# Design review: a minibinder against the transposase RayT

The target is the REP element-mobilizing transposase RayT from Prevotellaceae.

Target sequence: MINRHFPQRHRMRWQNYDYTLGGAYFITVCTHRHHHCFGEIVDGEMIRNAAGEMLAYWYAELEHKFNNIECGVSVVMPNHFHCLLLKMDNGASVADIVRWFKTMTTNAYIKRVKQHNLEPFDERLWQRSYWDRVVRNAQEYEMIQNYIFDNPRRWHEDKFYMR

Starting binder: MSSEKKELKRKLEMLKFLFVALMQIVKAFMKDDGDGGPSSEKKFKKIFKILSRMMKRLKKILRLLEQ

Computed backbone of the complex, before any changes:
């Protein structure tokens, strides 16, 4: 029930509505030197190799590791990974989540190299940095979701394509 | 995945985003006792549980779509 005697504090809470609604994050992680570690695009479709399949697996595992998140759509590209990550509260930070994801995928990649199922990476799998952006509303979320779904088809236009 | 399945997946993932957003709003009201006290907190807890059940069902649908 909204109290009819709402003080300024209640009104400020209503005015903060938009940023609490935007608990979604658009996240991008890129391979070191943009190496094509995860597969290739063939006729506008991403054909994931073993490492690419591993990324999809560990992305889904985030929901088991962190109880405050829901995994949205994602895409594995030859040299980068995009996702929409939904945070339910102020638990683990995006930085902590990305660090864990990078650690788990790097360790899994190394295991596959030792089993002779993947070629070794040079120095490290991932760039140290990542890109994140707070998704502020449903329209922005839909736009980013469409970008993620269309990314393999638009690979030749992608800013990571020529790197 | 077929073009029709991709479109359905887009819509269901959008719905998932909306449920998460609603759950966050409801959760904020559960933590602020100043407005409604214990009775109001009880109502928001019930709403949050309903949203959580709907979210679980939505996630089941998404898993079936991926098969």
């Amino acid at each position: 029930m909204i109290n009819r005697h709402f003080p300024q504090r209640h009104r400020m809470r209503w005015q903060n509505y938009d940023y609490t609604l935007g608990g979604a994050y658009f996240i991008t992680v890129c391979t070191h030197r943009h190496h094509h570690c995860f597969g290739e695009i063939v006729d506008g479709e991403m054909i994931r190799n073993a490492a690419g399949e591993m990324l999809a697996y560990w992305y889904a595992e985030l929901e088991h590791k962190f109880n405050n998140i829901e995994c949205g759509v994602s895409v594995v590209m030859p040299n980068h990974f995009h996702c929409l990550l939904l945070k339910m509260d102020n638990g683990a930070s995006v930085a902590d989540i990305v660090r864990w994801f990078k650690t788990m995928t790097t360790n899994a990649y190394i295991k596959r190299v030792k089993q002779h199922n993947l070629e070794p990476f040079d120095e490290r799998l991932w760039q140290r940095s990542y890109w994140d952006r707070v998704v502020r509303n449903a329209q922005e979320y839909e736009m980013i979701q469409n970008y993620i779904f269309d990314n393999p088809r638009r690979w030749h236009e992608d800013k990571f394509y020529m790197r | 995945m077929s073009s029709e399945k991709k479109e359905l997946k887009r819509k269901l993932e959008m719905l998932k985003f909306l449920f998460v957003a609603l759950m966050q709003i409801v959760k904020a009201f559960m933590k602020d006792d100043g407005d409604g006290g214990p009775s109001s907190e009880k109502k928001f807890k019930k709403i949050f549980k309903i949203l959580s059940r709907m979210m679980k069902r939505l996630k089941k649908i998404l898993r079936l779509l991926e098969q």

All structures and binding outcomes here are computed predictions, not measurements.

## The surface around target Val73, Tyr141 and Glu70

The first mutant changes the binder's glutamate 13 to lysine, phenylalanine 17 to tyrosine, lysine 27 to asparagine and aspartate 35 to alanine. Glu13 rests on target Val73, Phe17 on target Ala24, Leu86, Asn137, Ala138 and Tyr141, and Lys27 pairs with target Asp89. Asp35 has no lasting contact.

The predicted hold on the target is far weaker, so the starting binder remains the working design. No reliable pose emerges. Positive charge beside target Val73 may be unwelcome, though no substitution is isolated.

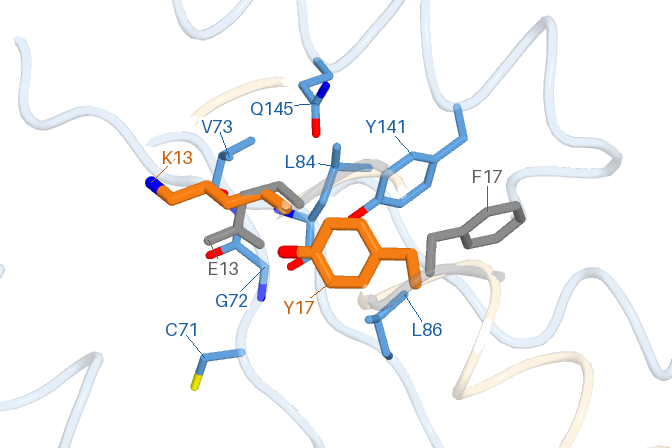
Phenylalanine 17 to tyrosine and glutamate 13 to lysine, overlaid on the earlier pose near target Val73 and Tyr141, with old side chains gray, new ones orange and target residues blue. Each close-up shows one of several predicted models, with close polar atoms joined by dashes; the discussion ignores those that don't recur across predictions.

The next mutant changes lysine 9 to arginine, glutamate 13 to tyrosine, phenylalanine 17 to tyrosine and lysine 27 to asparagine. Lys9 lies against target Phe149, and the others start with the contacts just described.

The set seems to enhance predicted affinity and becomes the working design. Arg9 keeps target Phe149, Tyr13 covers target Gly72 and Val73, and binder Lys16 gains salt bridges to target Glu63 and Glu70. Contacts with target Asn137 and Asp89 lapse. A ring at 13 plausibly suits its nonpolar neighbors, and the substitutions shared with the first mutant appear tolerable.

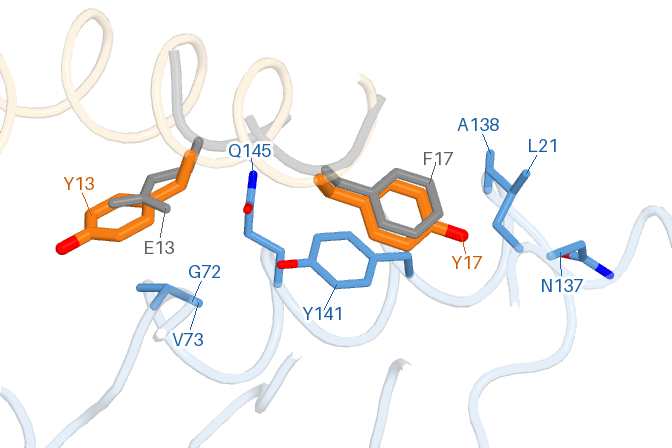
Phenylalanine 17 to tyrosine and glutamate 13 to tyrosine, near target Gly72, Val73 and Tyr141.

Lysine 6 to phenylalanine comes with lysine 16 to glutamate, phenylalanine 29 to asparagine and phenylalanine 48 to glutamine. Lys6 pairs with target Glu45, and Lys16 with target Glu63 and Glu70 while hydrogen bonding to the Cys71 backbone. Phe29 meets target Trp14, and Phe48 grazes target Met88.

The predicted binding outlook is likely negative. Phe6 reaches target Phe149, but Asn29 and Gln48 find no partners, and Glu16 sits near target Glu63 and Glu70. Repulsion in place of salt bridges is a likely contributor.

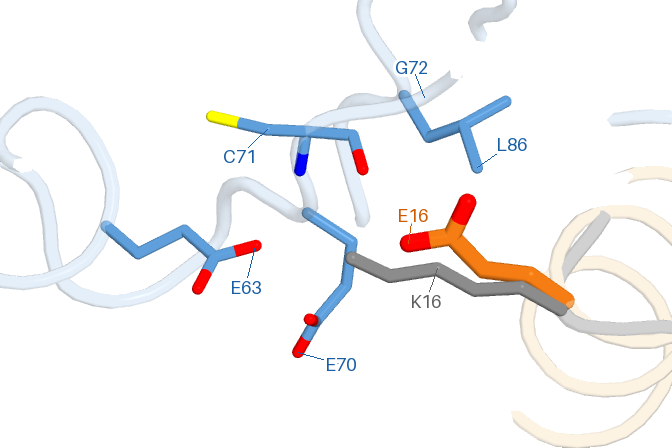
Lysine 16 to glutamate, near target Glu63, Glu70 and Cys71.

## From the target's Met88 loop to its Glu142 helix

Another mutant changes alanine 21 to methionine, methionine 23 to isoleucine, glutamine 24 to alanine and aspartate 33 to asparagine. Ala21 brushes target Tyr17 and Leu21, Met23 touches target Met88, and Gln24 hydrogen bonds to the target backbone at Gly22 and Lys87. Asp33 has no stable partner.

The predicted consequence is strengthened binding, and this becomes the working design. Met21 reaches target Gly23, Ile23 and Ala24 sit against target Met88, and binder Asn27 bonds to that residue's backbone. Closer nonpolar packing may outweigh the lost glutamine bonds.

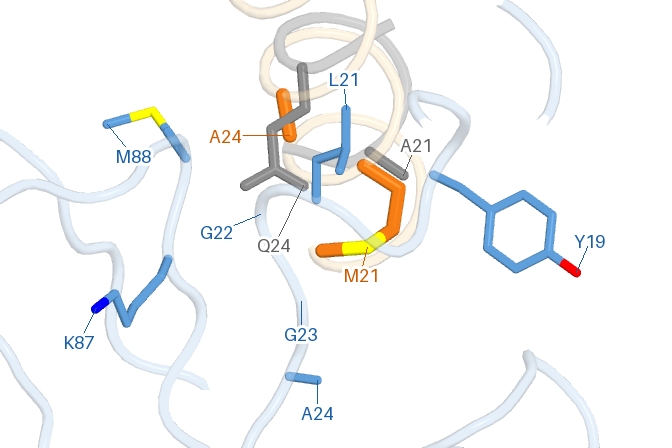
Glutamine 24 to alanine and alanine 21 to methionine, near target Gly22, Gly23 and Met88.

Next come tyrosine 13 to leucine, tyrosine 17 to tryptophan, valine 20 to isoleucine and methionine 21 to leucine. Tyr13 covers target Gly72 and Val73, Tyr17 meets target Ala24, Ala138 and Tyr141, Val20 touches target Glu70, Leu86 and Met88, and Met21 reaches target Gly23.

This mutant's modeled hold is far weaker, with no dependable pose. Every replacement is hydrophobic, so shape may be the problem, perhaps the bulk of tryptophan.

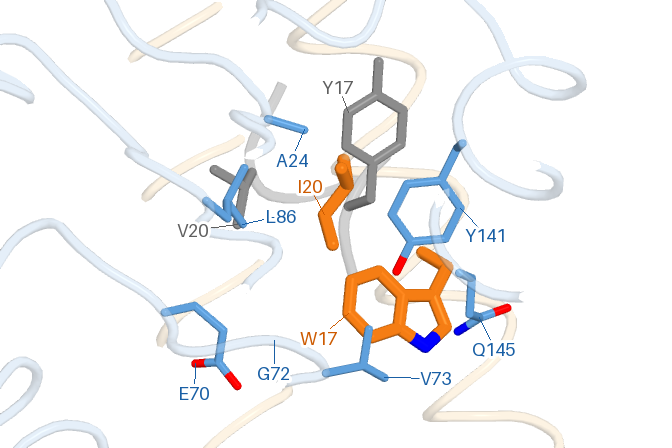
Tyrosine 17 to tryptophan and valine 20 to isoleucine, near target Glu70, Leu86 and Tyr141.

Methionine 14 to isoleucine joins glycine 37 to aspartate, phenylalanine 48 to isoleucine and methionine 55 to isoleucine. Met14 lies on target Ala138 and Tyr141, and Met55, in the second helix, on target Glu70. The others make no regular contact.

These substitutions seem to enhance computed affinity and enter the working design. Ile14 shifts to target Glu142, and Ile55 keeps target Glu70. Binder Tyr13 trades target Gly72 for Phe149, while binder Lys16 loses target Glu63. These contacts do not clearly explain the gain.

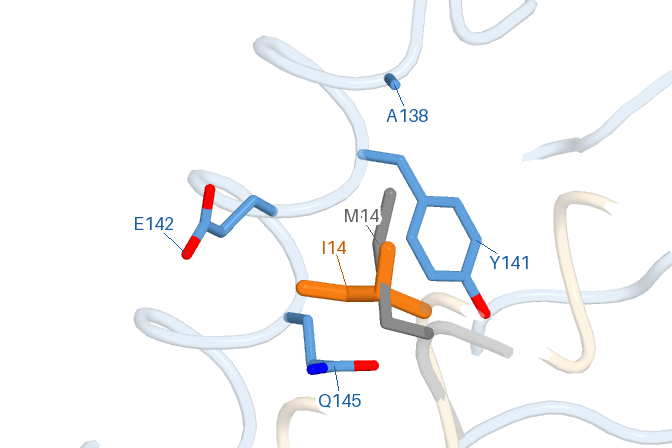
Methionine 14 to isoleucine, near target Ala138, Tyr141 and Glu142.

## Between target Leu21 and Asp150

The following mutant changes arginine 10 to isoleucine, asparagine 27 to tyrosine, lysine 31 to tryptophan and isoleucine 55 to lysine. Arg10 hydrogen bonds to target Gln145 and Asn146, lies on Phe149 and pairs with Asp150. Asn27 meets target Met88 and Asp89, Lys31 target Leu21, and Ile55 target Glu70.

The predicted binding outlook is strongly negative. The binder adopts a different pose, with the new rings around target Gly22, Lys55 pairing with target Glu63 and Glu70, and Ile10 disengaged. The added contacts probably cannot replace the arginine's network.

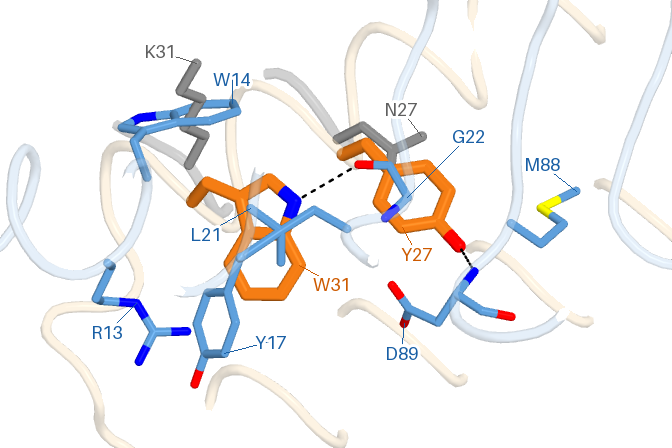
Asparagine 27 to tyrosine and lysine 31 to tryptophan, with the old binder overlaid on the new pose near target Trp14, Leu21 and Met88.

Arginine 9 to alanine accompanies isoleucine 14 to methionine, tyrosine 17 to lysine and isoleucine 25 to histidine. Arg9 touches target Phe149, Ile14 target Glu142, and Ile25 the target's own Tyr17. Binder Tyr17 occupies the patch formed by target Ala24, Ala138 and Tyr141.

The expected consequence is greatly weakened binding. No credible pose results, possibly because lysine puts charge on a largely nonpolar patch.

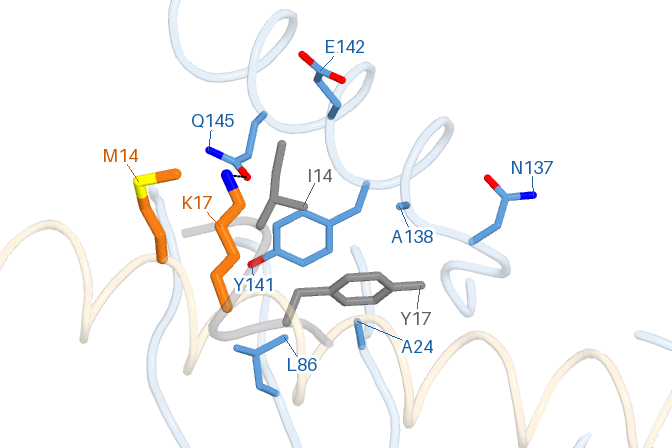
Tyrosine 17 to lysine and isoleucine 14 to methionine, near target Ala138, Tyr141 and Glu142.

Arginine 9 to glutamate is combined with arginine 10 to glutamine, valine 20 to glutamate and isoleucine 23 to leucine. Both arginines touch target Phe149, while Val20 and Ile23 share target Met88.

Here the binder's predicted hold is much weaker, and its placement is uncertain. The new glutamates may be repelled by target Asp150 and Glu70, and glutamine cannot keep Arg10's salt bridge.

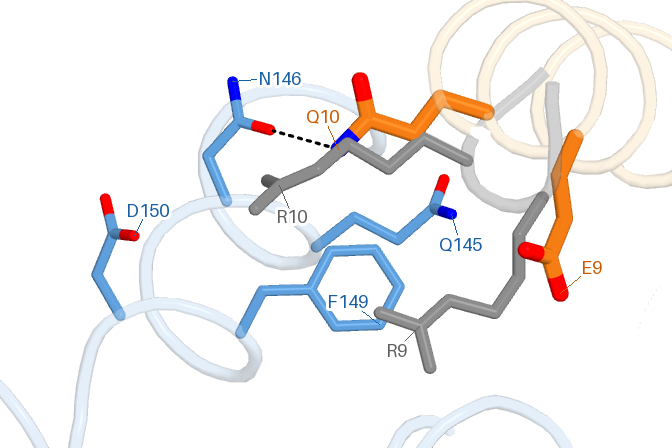
Arginine 10 to glutamine and arginine 9 to glutamate, near target Asn146, Phe149 and Asp150.

## The target's acidic residues and their neighbors

The next substitutions are lysine 16 to alanine, tyrosine 17 to threonine, alanine 24 to leucine and lysine 59 to arginine. Both lysines pair with target Glu70, and Lys59 also with Glu63. Tyr17 sits by target Tyr141, and binder Ala24 against target Gly22 and Met88.

Together they seem to diminish predicted affinity sharply, leaving no trustworthy pose. Losing a salt bridge and a ring could explain this, as could crowding at 24.

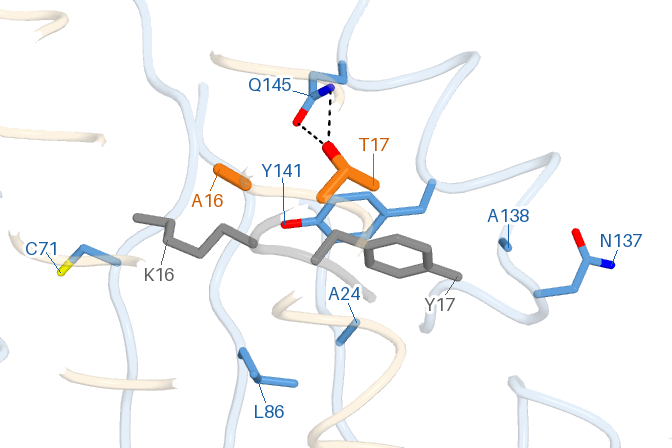
Tyrosine 17 to threonine and lysine 16 to alanine, near target Cys71, Leu86 and Tyr141.

Arginine 10 to tyrosine comes with lysine 16 to asparagine, isoleucine 25 to phenylalanine and lysine 59 to tyrosine. Arg10 pairs with target Asp150 and the lysines with target Glu70, while Ile25 touches target Tyr17.

The computed binding outlook is strongly negative, and the pose is unresolved. Removing positive charges that face an acidic surface is a plausible cause.

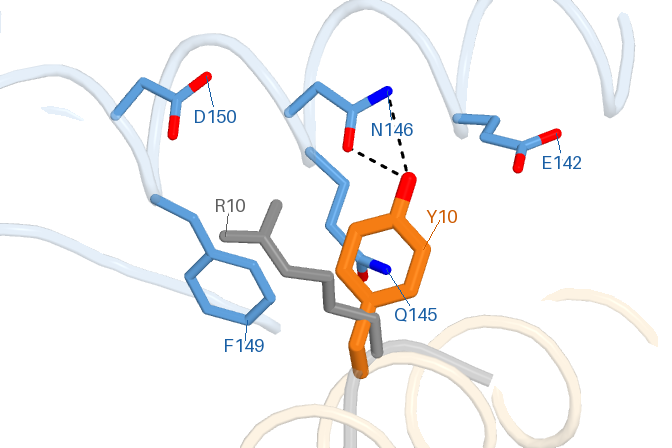
Arginine 10 to tyrosine, near target Asn146, Phe149 and Asp150.

Arginine 10 to tyrosine returns with tyrosine 13 to arginine, tyrosine 17 to tryptophan and isoleucine 25 to valine. Arg10 and Tyr13 share target Phe149, binder Tyr17 meets target Tyr141, and Ile25 meets target Tyr17.

The predicted consequence is severely weakened binding, without a settled pose. The new arginine presumably cannot stand in for the old one, and tryptophan may again be too large.

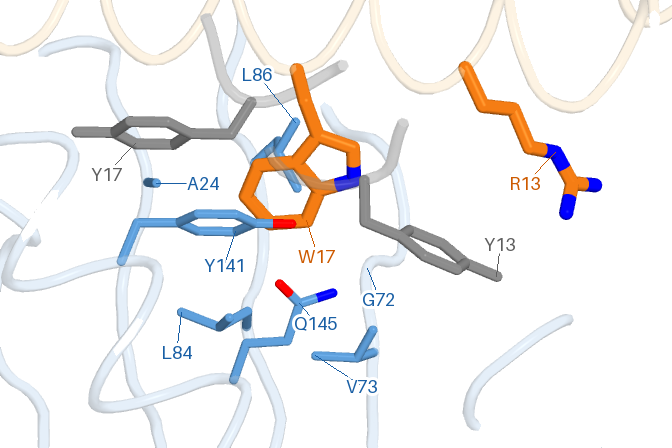
Tyrosine 17 to tryptophan and tyrosine 13 to arginine, near target Val73, Leu86 and Tyr141.

A further mutant combines arginine 10 to tyrosine, tyrosine 17 to isoleucine, asparagine 27 to aspartate and isoleucine 55 to lysine. Their existing target partners include Asp150, Tyr141, Asp89 and Glu70, respectively.

Its modeled hold on the target is far weaker. With no firm pose, the cause is uncertain, but Asp27 could repel target Asp89, compounding the loss of the arginine and the ring at 17.

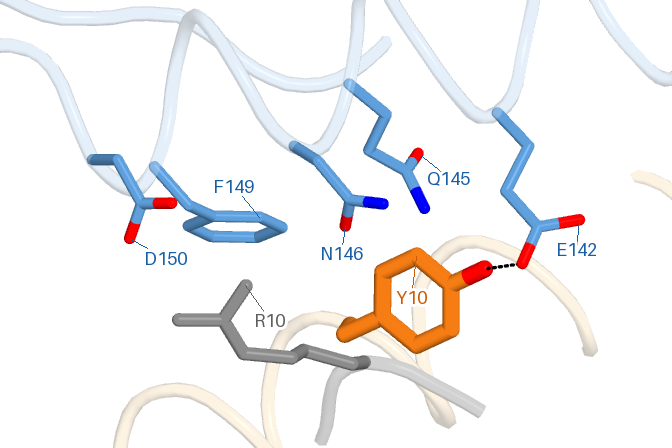
Arginine 10 to tyrosine, beside target Gln145, Phe149 and Asp150.

## Along the middle of the binder's first helix

Tyrosine 17 to asparagine joins leucine 18 to methionine, isoleucine 23 to proline and isoleucine 25 to tyrosine. Binder Tyr17 rests on target Ala138, which Leu18 only skims. Ile23 touches target Met88, and Ile25 target Tyr17.

The combination seems to diminish computed affinity greatly and gives no convincing pose. Proline may disrupt the helix, and asparagine offers little nonpolar surface.

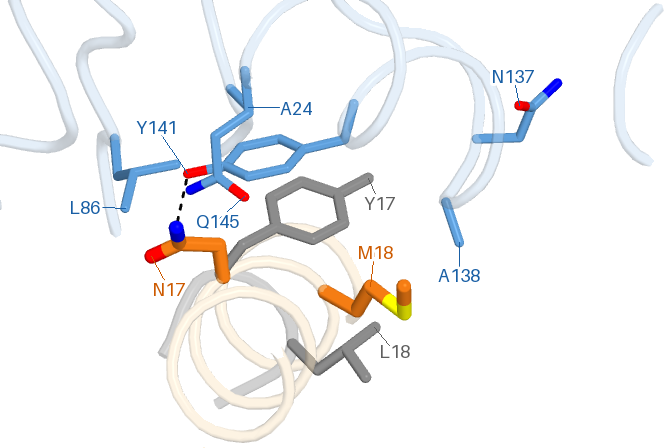
Tyrosine 17 to asparagine and leucine 18 to methionine, near target Ala24, Ala138 and Tyr141.

Tyrosine 13 to lysine accompanies tyrosine 17 to serine, leucine 18 to valine and alanine 28 to leucine. Tyr13 spans target Val73 and Phe149, and Tyr17 adjoins target Tyr141. Leu18 and Ala28 lightly contact target Ala138 and Leu21, respectively.

The modeled binding outlook is very unfavorable, and the binder cannot be placed reliably. Removing both rings probably strips away central packing.

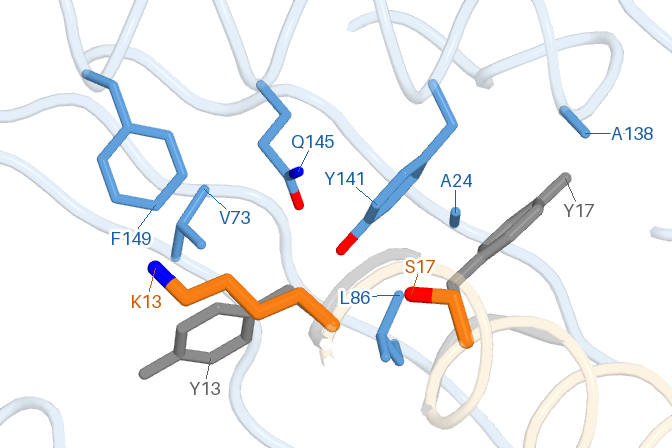
Tyrosine 17 to serine and tyrosine 13 to lysine, overlaid on the earlier pose near target Val73, Tyr141 and Phe149.

Tyrosine 13 to phenylalanine comes with leucine 22 to valine, serine 40 to isoleucine and leucine 58 to isoleucine. Only Tyr13 consistently touches the target, at Val73 and Phe149.

The predicted consequence is roughly preserved binding, and the working design stays as it is. Phe13 keeps those contacts and adds target Gly72, suggesting that the ring matters more than its hydroxyl.

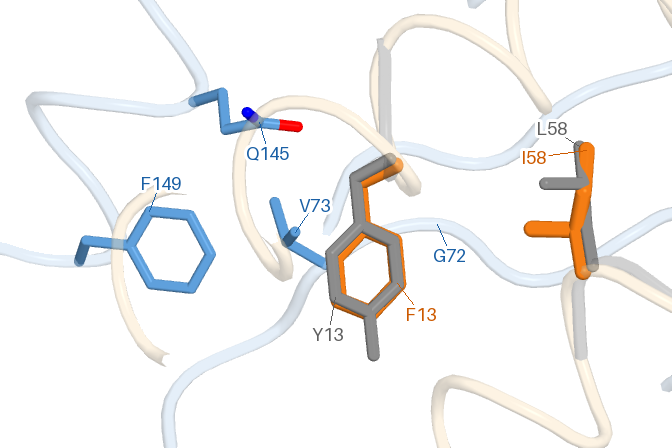
Tyrosine 13 to phenylalanine and leucine 58 to isoleucine, with target Gly72, Val73 and Phe149.

Tyrosine 17 to valine is combined with valine 20 to glutamate, isoleucine 23 to valine and alanine 24 to lysine. Tyr17 meets target Ala24, Ala138 and Tyr141, and the others gather around target Met88.

This mutant's expected hold is far weaker, with no well-defined pose. Charges beside target Met88 and a smaller residue at 17 may both spoil the packing.

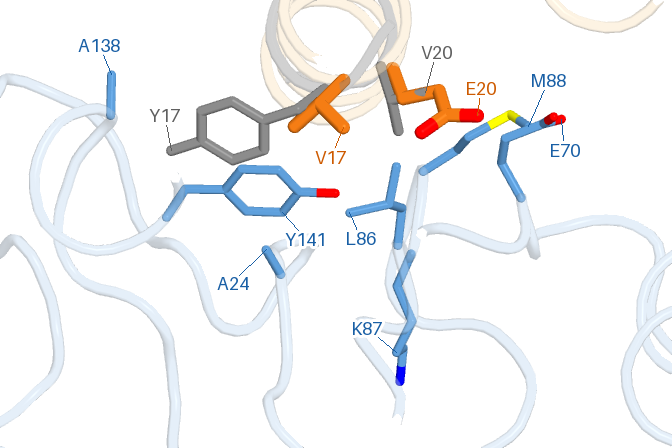
Tyrosine 17 to valine and valine 20 to glutamate, overlaid on the earlier pose near target Glu70, Met88 and Tyr141.

## The whole interface

The best design overall is the working design established by the mutant containing methionine 14 to isoleucine. It carries Arg9, Tyr13, Ile14, Tyr17, Met21, Ile23, Ala24, Asn27, Asn33, Asp37, Ile48 and Ile55. It is predicted to bind far better than the start, with a confidently modeled interface.

Final binder: MSSEKKELRRKLYILKYLFVMLIAIVNAFMKDNGDGDPSSEKKFKKIIKILSRMIKRLKKILRLLEQ

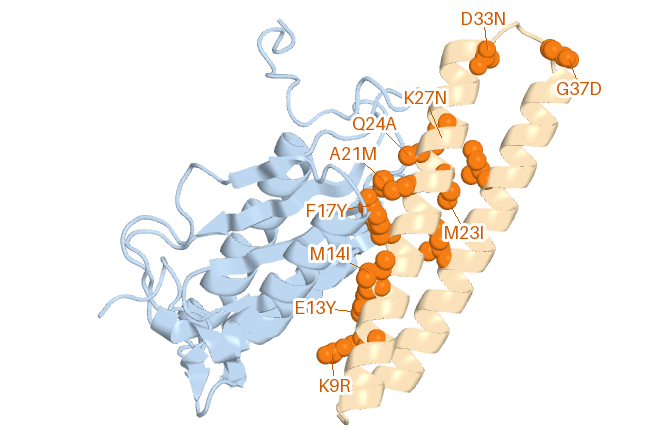
The final complex, with the target pale blue, the binder pale orange and side chains that differ from the start as orange spheres.

The predictions favor a binder whose first helix carries most of the interface, centered on aromatic rings: tyrosine or phenylalanine at 13 against target Val73 and Phe149, and tyrosine at 17 against target Ala24, Ala138 and Tyr141, where the original phenylalanine also sits. Nonpolar residues at 20, 23 and 24 suit target Met88, with Asn27 bonding to its backbone.

Around that center they favor positive charge: Arg10 toward target Asp150, and Lys16 and Lys59 toward the target's Glu63 and Glu70 patch.

They disfavor mutants with glutamate at 16 or 20, positive charge at 13, a replaced Arg10, or a larger or nonaromatic residue at 17. Because the substitutions come in groups, each single-position preference remains an inference.